# Mutating a minibinder against ribosomal protein S30

The target is 30S ribosomal protein S30 from Flavihumibacter, or possibly one domain of it. The site spans two of its helices, the strands between them and nearby loops.

Target sequence: MTIEIHTPHEGLNEEMVQDIKQAMIRLSHQYKSISRIEFILREEQLVNARENKVCEIKVTIFGENLFTHSRTQNYVNSINEAVQHIGQQVALLASRENELPDKVTTTVKV

The binder has 68 residues in three helices and starts as: SNFLERIYKELKKEAEKVEDEEDKETAKDMQEITEKALKRAENGSEADKQLAAILLNAFAIILTAKLS

Structure prediction before any mutation:
């Protein structure tokens, strides 16, 4: 599993970056359903300050690509809102995969 | 901040519902890094707070996939 973080800030704490890399290596060995999570934080220049802090999230799960975004007045709120929305998509997809064919083949002729 | 800590407490309750031993190890790994990130964010920069929010919510995404 890969986590990608794109922010308008430089100087992410180097110790935390190393901790993330080590955790992702362990997660890659133990959980394979999610291959990638990408967070993109950006500020939109032509939007008022109540809505100019954008979080975009991309998740690759079970070979599918999910996307959402949220915009609010601060990045932490935008992150939390975007995750609530994409969490619904993740839950729906995971429920479908848990019902798929190694349990029962519902497809005629295949 | 107090907001992120409340979200983390709820996420820990959901993580306790994990039954598979490999999934428990995954949840433990995410809890450890999330807690480190939250601790640094307490008195940290806005970048530290944003990173803590990202990791907390990455943990939420992973846990949602495991419990669904």
């Amino acid at each position: 599993m890969t986590i990608e973080i794109h922010t308008p800030h430089e100087g992410l704490n180097e110790e935390m970056v190393q901790d993330i890399k080590q955790a992702m290596i362990r997660l890659s060995h133990q959980y394979k359903s999610i291959s990638r999570i990408e967070f993109i934080l950006r500020e939109e220049q032509l939007v008022n300050a109540r809505e100019n802090k954008v979080c975009e999230i991309k998740v690759t799960i079970f070979g599918e690509n999910l996307f959402t975004h949220s915009r609010t007045q601060n990045y932490v709120n935008s992150i939390n809102e975007a995750v609530q929305h994409i969490g619904q998509q993740v839950a729906l997809l995971a429920s479908r995969e848990n019902e798929l064919p190694d349990k029962v083949t519902t497809t005629v002729k295949v | 901040s107090n907001f992120l800590e409340r979200i983390y407490k709820e996420l820990k309750k959901e993580a306790e519902k994990v039954e598979d031993e490999e999934d428990k190890e995954t949840a433990k790994d995410m809890q450890e890094i999330t807690e480190k990130a939250l601790k640094r964010a307490e008195n940290g920069s806005e970048a530290d707070k944003q990173l803590a929010a990202i990791l907390l919510n990455a943990f939420a995404i992973i846990l949602t996939a495991k419990l669904s």

All structures and binding changes here are computed by a model, and none is measured. Each step mutates the best design so far, and mutated positions always belong to the binder.

## Step 1: Lys49Ile

Lys49, in helix 3, only grazes target Val76. What happens to predicted binding with isoleucine here?

Result: It gets much weaker, and the model cannot place the binder reliably. So slight an original contact does not explain the loss.

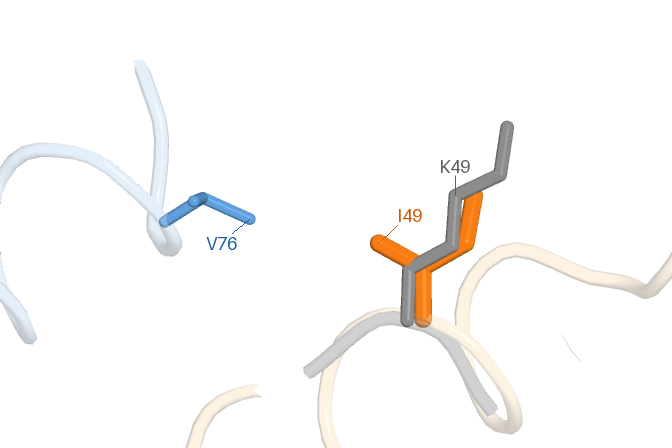
Lys49Ile beside target Val76, with the old side chain gray, the new one orange and the target's residues blue. These views use one predicted model apiece and draw its polar contacts as dashes; a bond that most other predictions lack is treated as absent in the text.

## Step 2: Phe3Tyr/Asp48Asn/Gln50Met

Phe3, in helix 1, rests on target Asn80. In helix 3, Asp48 brushes target Asn13, while Gln50 hydrogen-bonds to target His9 and meets Leu41 and Tyr75. How would you characterise the effect on binding?

Result: Neutral. Predicted binding is about the same, and the starting design stays. Tyr3 meets target Asn77, Asn48 meets target Met16, and Met50 keeps the packing without the hydrogen bond. Gains and losses may cancel.

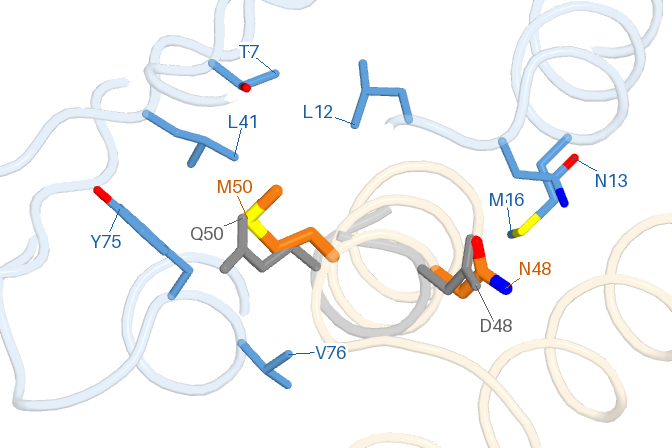
Gln50Met and Asp48Asn with target Asn13, Met16, Leu41 and Tyr75.

## Step 3: Ala37Ile/Arg40Lys/Ile62Val

In helix 2, Ala37 grazes target Met16 and Arg40 lies against it. Ile62, in helix 3, contacts target Met1, Tyr31 and Ile37. Is this combination affinity-enhancing, affinity-reducing or affinity-neutral?

Result: Affinity-enhancing in the model, so all three mutations carry forward. Binder Ile37 reaches target Met16, Asp19 and Ile20, Lys40 forms salt bridges with target Glu15 and Asp19, and Val62 meets target Met1 and Leu27. Fuller packing and charge pairing may both help, but no mutation is isolated.

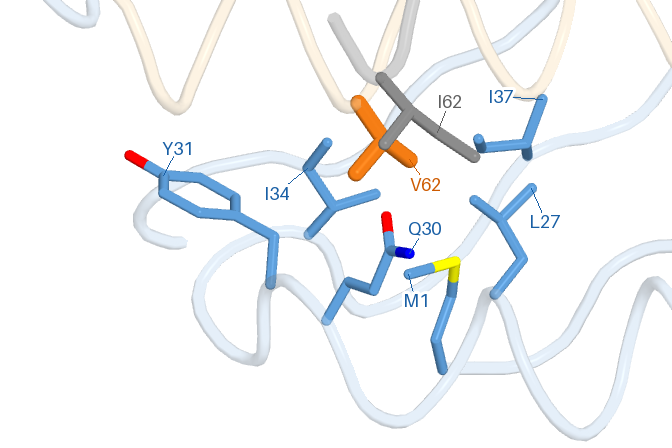
Ile62Val with target Met1, Leu27, Tyr31 and Ile37.

## Step 4: Ala53Val/Ile54Glu/Leu55Met

In helix 3, Ala53 touches target Val76 and Ile79, Ile54 sits among target Ile5, Phe39, Leu41 and Ile79, and Leu55 meets target Ala23. Is this variant an upgrade?

Result: No, it is a large predicted downgrade, with no dependable binding arrangement. Burying glutamate's charge among hydrophobic residues is a likely cause, though the other mutations may contribute.

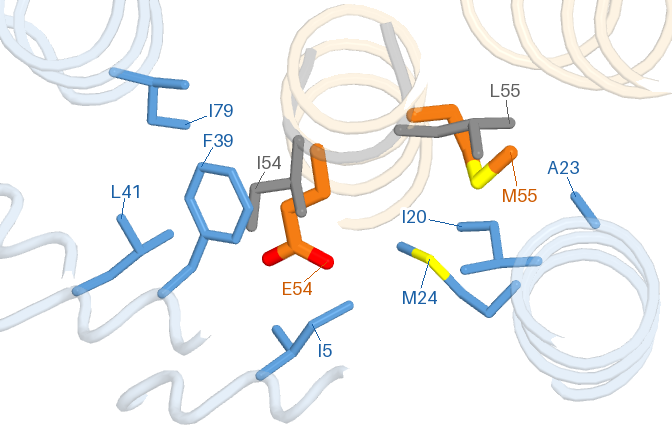
Ile54Glu and Leu55Met laid onto the earlier design's pose, with target Ile5, Ala23, Phe39 and Ile79.

## Step 5: Asn57Ile/Phe59Tyr/Ala65Leu

Along helix 3, Asn57 contacts target Phe39, Ile79 and Val83 and hydrogen-bonds to Asn80. Phe59 meets target Leu27, and Ala65 meets target Tyr31. Would this variant bind better or worse?

Result: Far worse, by prediction, and its placement is uncertain. The new side chains may crowd the interface, but their effects cannot be separated.

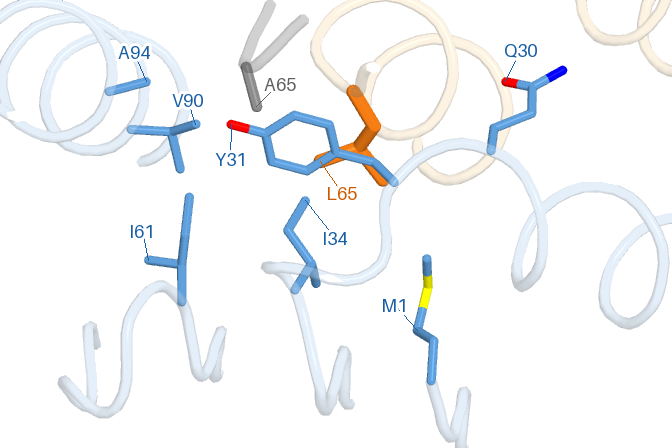
Ala65Leu laid onto the earlier design's pose, with target Tyr31, Ile34 and Val90.

## Step 6: Lys40Tyr

Lys40, in helix 2, pairs its charge with target Glu15 and Asp19. What happens to binding with tyrosine instead?

Result: It is predicted to get much weaker. Tyr40 lies against target Met16 and hydrogen-bonds to Asp19, but both salt bridges disappear. A neutral ring probably serves this acidic patch poorly.

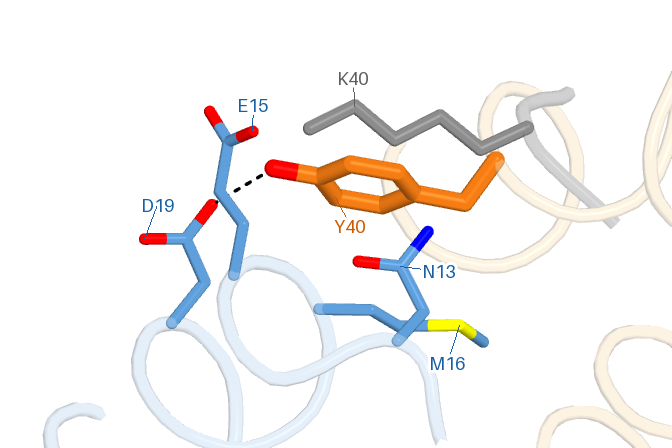
Lys40Tyr with target Glu15, Met16 and Asp19.

## Step 7: Ala65Gly

Ala65, late in helix 3, touches target Tyr31. How would you characterise the effect of removing its methyl group?

Result: Strongly unfavourable for modelled binding, with no reliable complex. Glycine offers less packing surface and may loosen the helix.

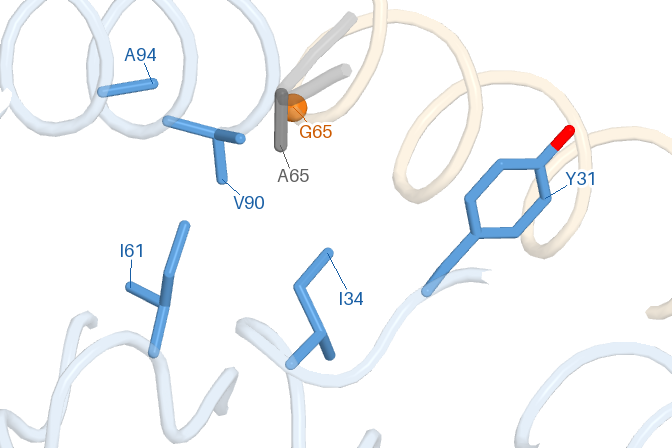
Ala65Gly with target Tyr31, Ile34, Val90 and Ala94.

## Step 8: Ala58Pro

Ala58, midway along helix 3, rests on target Phe39. Does proline enhance affinity, reduce it or leave it alone?

Result: It sharply reduces predicted affinity, and the model finds no convincing fit. Proline lacks the backbone hydrogen-bond donor a helix needs, so it probably distorts this one.

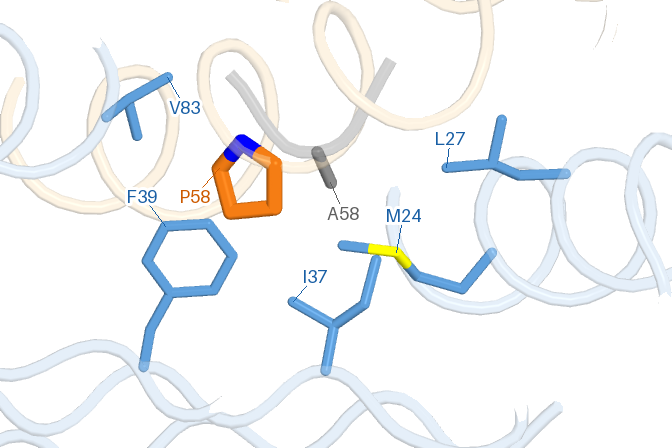
Ala58Pro laid onto the earlier design's pose, with target Met24, Leu27 and Phe39.

## Step 9: Asn57Ala

Asn57, in helix 3, hydrogen-bonds to target Asn80 amid target Phe39, Ile79 and Val83. Is alanine an upgrade over the best design so far, from step 3?

Result: Yes, a large predicted upgrade, and it is kept. Ala57 still meets target Phe39 and Val83, while Ala58 gains target Met24. Burying a polar amide probably costs more than its hydrogen bond repays. Small size may matter too, since the Ile57 variant in step 5 fares badly, albeit with other mutations.

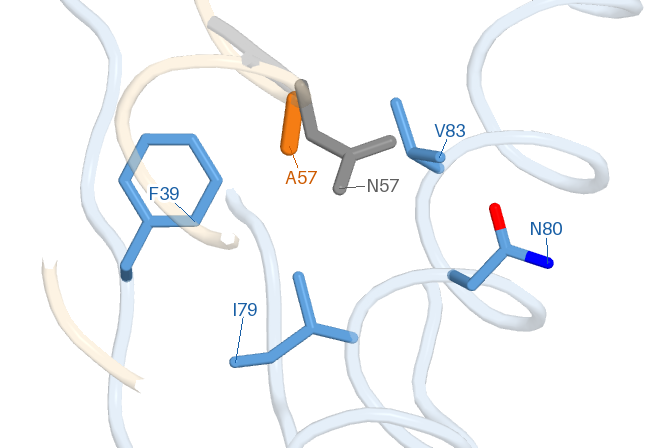
Asn57Ala with target Phe39, Ile79, Asn80 and Val83.

## Step 10: Ile33Val/Ile61Leu/Thr64Asp

Ile33, in helix 2, touches target Gln22 and Ala23. In helix 3, Ile61 contacts target Ile37, Val59, Val83 and Ile86, and Thr64 meets target Ala91. Would this variant bind better or worse?

Result: Better, by prediction, and all three mutations are kept. Val33 retains target Ala23, Leu61 loses only target Val59, and Asp64 just skims the surface. Elsewhere, binder Asp23 gains packing and a backbone hydrogen bond with target Tyr31, so the benefit may come from a subtle reseating.

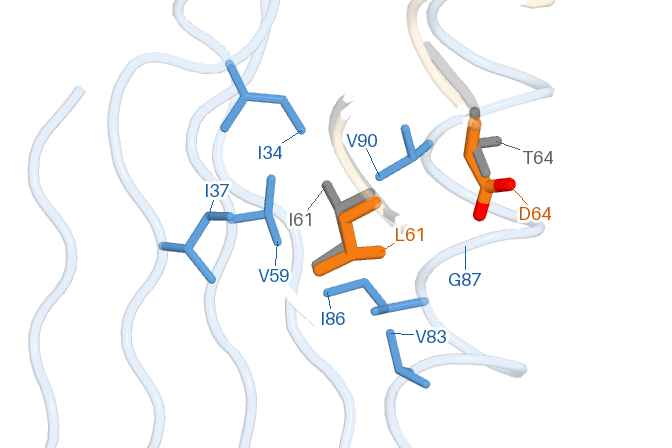
Ile61Leu and Thr64Asp with target Ile37, Val83, Ile86 and Val90.

## Step 11: Ala58Gly

Ala58, in helix 3, now touches target Met24 and Phe39. What happens to binding with glycine?

Result: It gets weaker in the model. Gly58 hardly reaches either residue, suggesting that the methyl group fills useful space as well as steadying the helix.

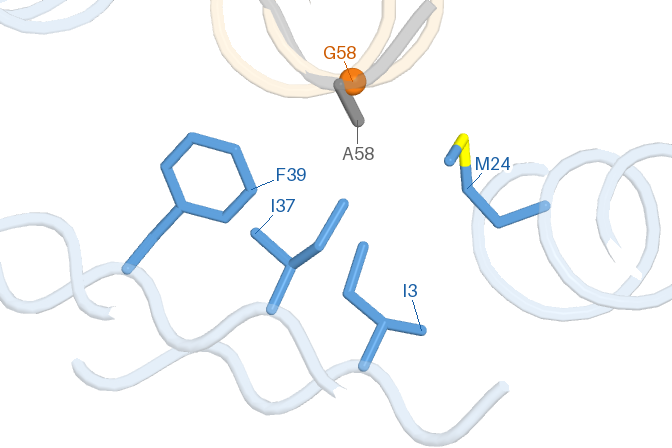
Ala58Gly with target Met24 and Phe39.

## Step 12: Phe3Tyr

Phe3, in helix 1, lies across target Val76, Asn77 and Asn80. How would you characterise the effect of adding a hydroxyl?

Result: Unfavourable, as predicted binding suffers. Tyr3 keeps target Val76 and hydrogen-bonds to Asn80, but binder Leu4 loses target Val76 and binder Asp23 loses target Tyr31. Accommodating the hydroxyl may disturb other contacts. The neutral outcome in step 2 involves a different background and companion mutations.

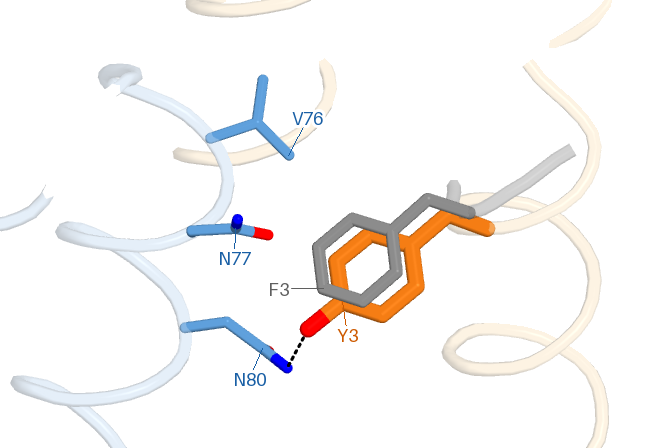
Phe3Tyr with target Val76, Asn77 and Asn80.

## Step 13: Ile54Phe

Ile54, in helix 3, contacts Ile5 and Phe39 on the target's strands. Is phenylalanine affinity-enhancing, affinity-reducing or affinity-neutral?

Result: Strongly affinity-reducing in the model, leaving the binder's position unresolved. The ring is hydrophobic but probably too bulky for this space.

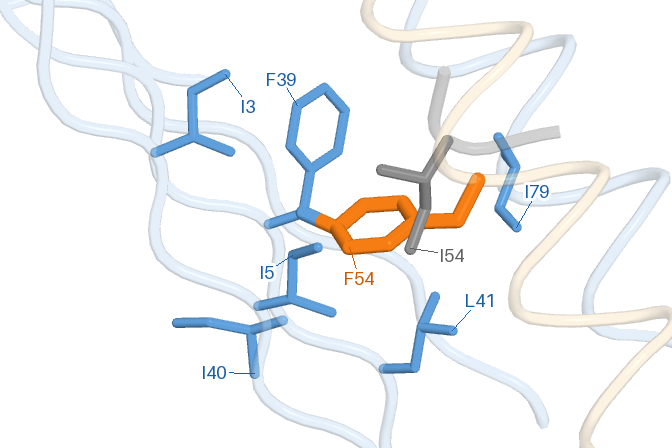
Ile54Phe with target Ile5, Phe39, Leu41 and Ile79.

## Step 14: Leu61Ile

Leu61, in helix 3, sits against target Ile37, Val83 and Ile86. Is returning to isoleucine an upgrade?

Result: No, it is a predicted downgrade. Binder Ile61 regains target Val59, but binder Asp23 and Thr26 lose target Tyr31. This reversal isolates leucine as a useful part of step 10, perhaps because branching farther from the backbone suits the helix and its seating.

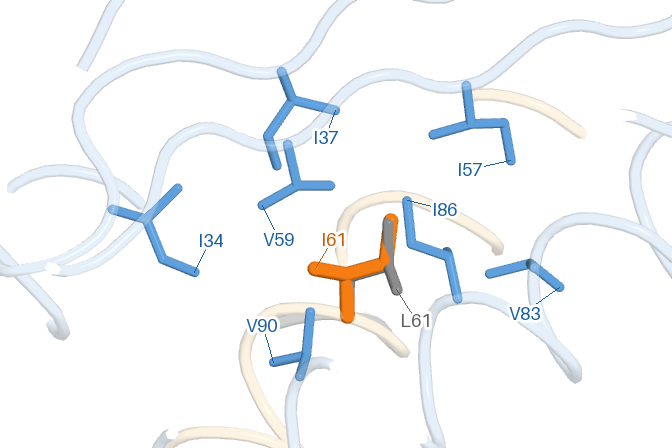
Leu61Ile with target Ile37, Val59, Val83 and Ile86.

## Step 15: Ala53Phe

Ala53, in helix 3, touches target Val76 and Ile79. Would a phenylalanine variant bind better or worse?

Result: It is expected to bind far worse, and no trustworthy arrangement emerges. There is probably too little room for a ring against the target helix.

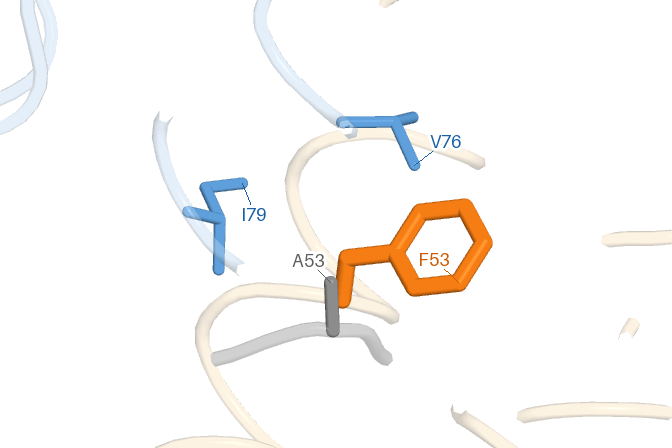
Ala53Phe with target Val76 and Ile79.

## Step 16: Leu51Arg/Phe59Trp/Leu63Ala

In helix 3, Leu51 nestles among target Ile5, Met16, Val17 and Ile20. Phe59 only brushes target Met24 and Leu27, as Leu63 does target Tyr31. What happens to binding with these mutations?

Result: Predicted binding gets much weaker, and the binder shifts. Arg51 ends up grazing target Gly87 and Val90, while Trp59 and Ala63 make no consistent contact. The hydrophobic pocket probably rejects arginine's charge, although that mutation is not tested alone.

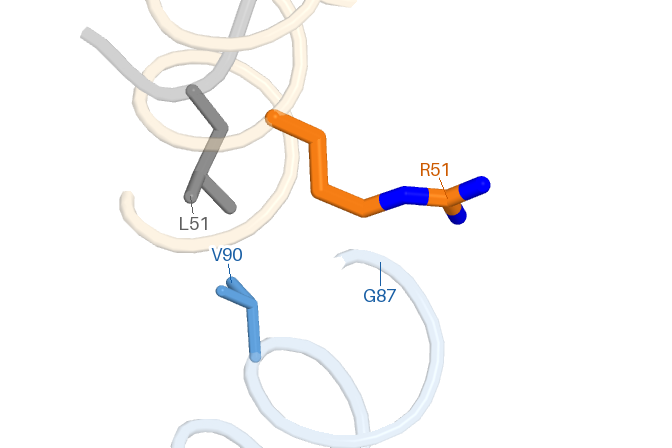
Leu51Arg with target Gly87 and Val90, the old binder laid onto the variant's pose.

## Step 17: Phe3Gln/Asp64Tyr/Ser68Trp

Phe3 covers target Val76, Asn77 and Asn80, and Asp64 skims target Gly87, Val90 and Ala91. The terminal Ser68 meets target Ala91 and Ala94, with a backbone hydrogen bond to Asn98. How would you characterise the combined effect?

Result: Strongly unfavourable for predicted binding. Gln3 keeps target Val76 and hydrogen-bonds to Asn77, Tyr64 rests on target Gly87, and Trp68 retains only target Ala91. Losing the ring at one end and the backbone bond at the other may both matter.

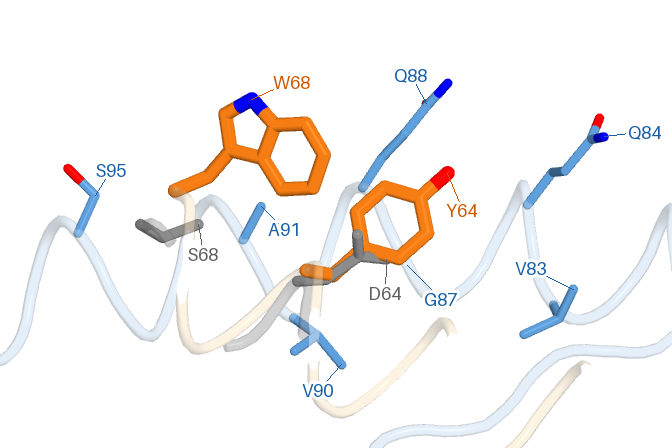
Asp64Tyr and Ser68Trp with target Gly87, Val90 and Ala91.

## Step 18: Glu22His

Glu22, in helix 2, has only glancing contact with target Gln30. Does histidine enhance affinity, reduce it or leave it alone?

Result: It reduces computed affinity. His22 touches target Gln30 just as lightly, so the contacts offer no explanation.

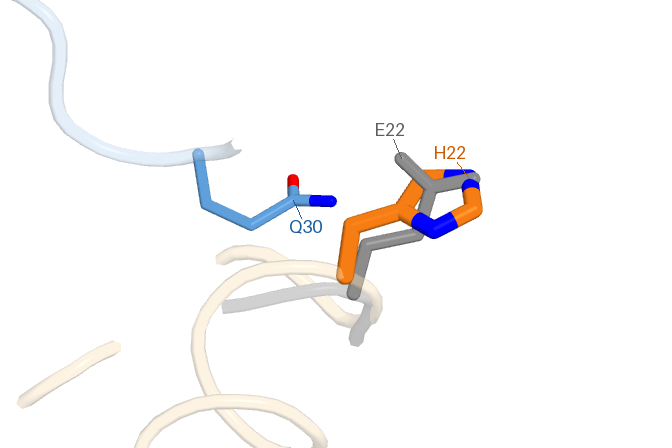
Glu22His with target Gln30.

## Step 19: Ala58Ile/Leu61Ile/Lys66Met

In helix 3, Ala58 meets target Met24 and Phe39, Leu61 meets target Ile37, Val83 and Ile86, and Lys66 lies against target Tyr31. Is this variant an upgrade?

Result: No, it is a predicted downgrade. Ile58 keeps the same partners, binder Ile61 trades target Ile37 for Val59, and Met66 adds a backbone hydrogen bond to target Tyr31, which binder Asp23 no longer contacts. Leu61Ile alone is already unfavourable, so the other two mutations need not be harmful.

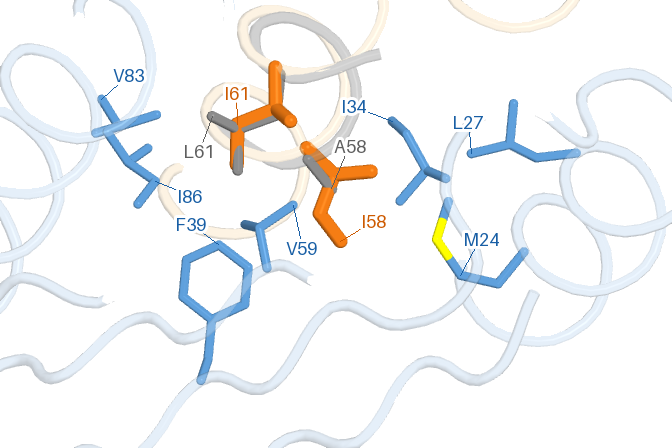
Leu61Ile and Ala58Ile with target Met24, Phe39, Val59 and Val83.

## The best design overall

The design from step 10 ranks highest and is predicted to bind far better than the start, with a confidently modelled interface. It carries Ile33Val/Ala37Ile/Arg40Lys/Asn57Ala/Ile61Leu/Ile62Val/Thr64Asp.

Final sequence: SNFLERIYKELKKEAEKVEDEEDKETAKDMQEVTEKILKKAENGSEADKQLAAILLAAFALVLDAKLS

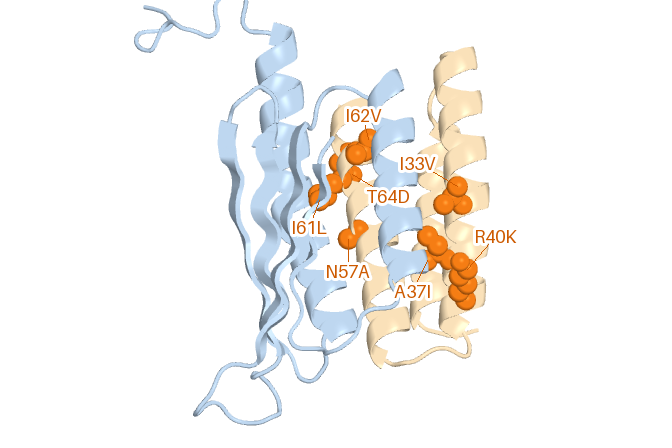
The whole final complex, with the target pale blue, the binder pale orange and side chains that differ from the start as orange spheres.

## What this target wants from a binder

The predictions favour an intact helix 3 laying a closely fitted, nonpolar face between the target's helices. Binder Leu51, Ile54 and Leu61 supply medium-sized aliphatic side chains, with leucine preferred over isoleucine at 61. Alanine suits binder positions 53, 57, 58 and 65, and replacing the polar Asn57 with it gives the clearest single gain.

Around this core, the predictions favour binder Lys40 beside target Glu15 and Asp19, and binder Phe3 against target Val76, Asn77 and Asn80. The best design also sets binder Ile37 against target Met16 and Ile20, and binder Asp23 against target Tyr31, though neither contribution is isolated.

On the binder, they argue against phenylalanine at 53 or 54, tyrosine at 3 or 40, glycine at 58 or 65, proline at 58 and, less certainly, charge at 51 or 54. They also favour keeping Glu22 and Lys49 over the replacements tried, so a residue with little target contact is not necessarily free to change.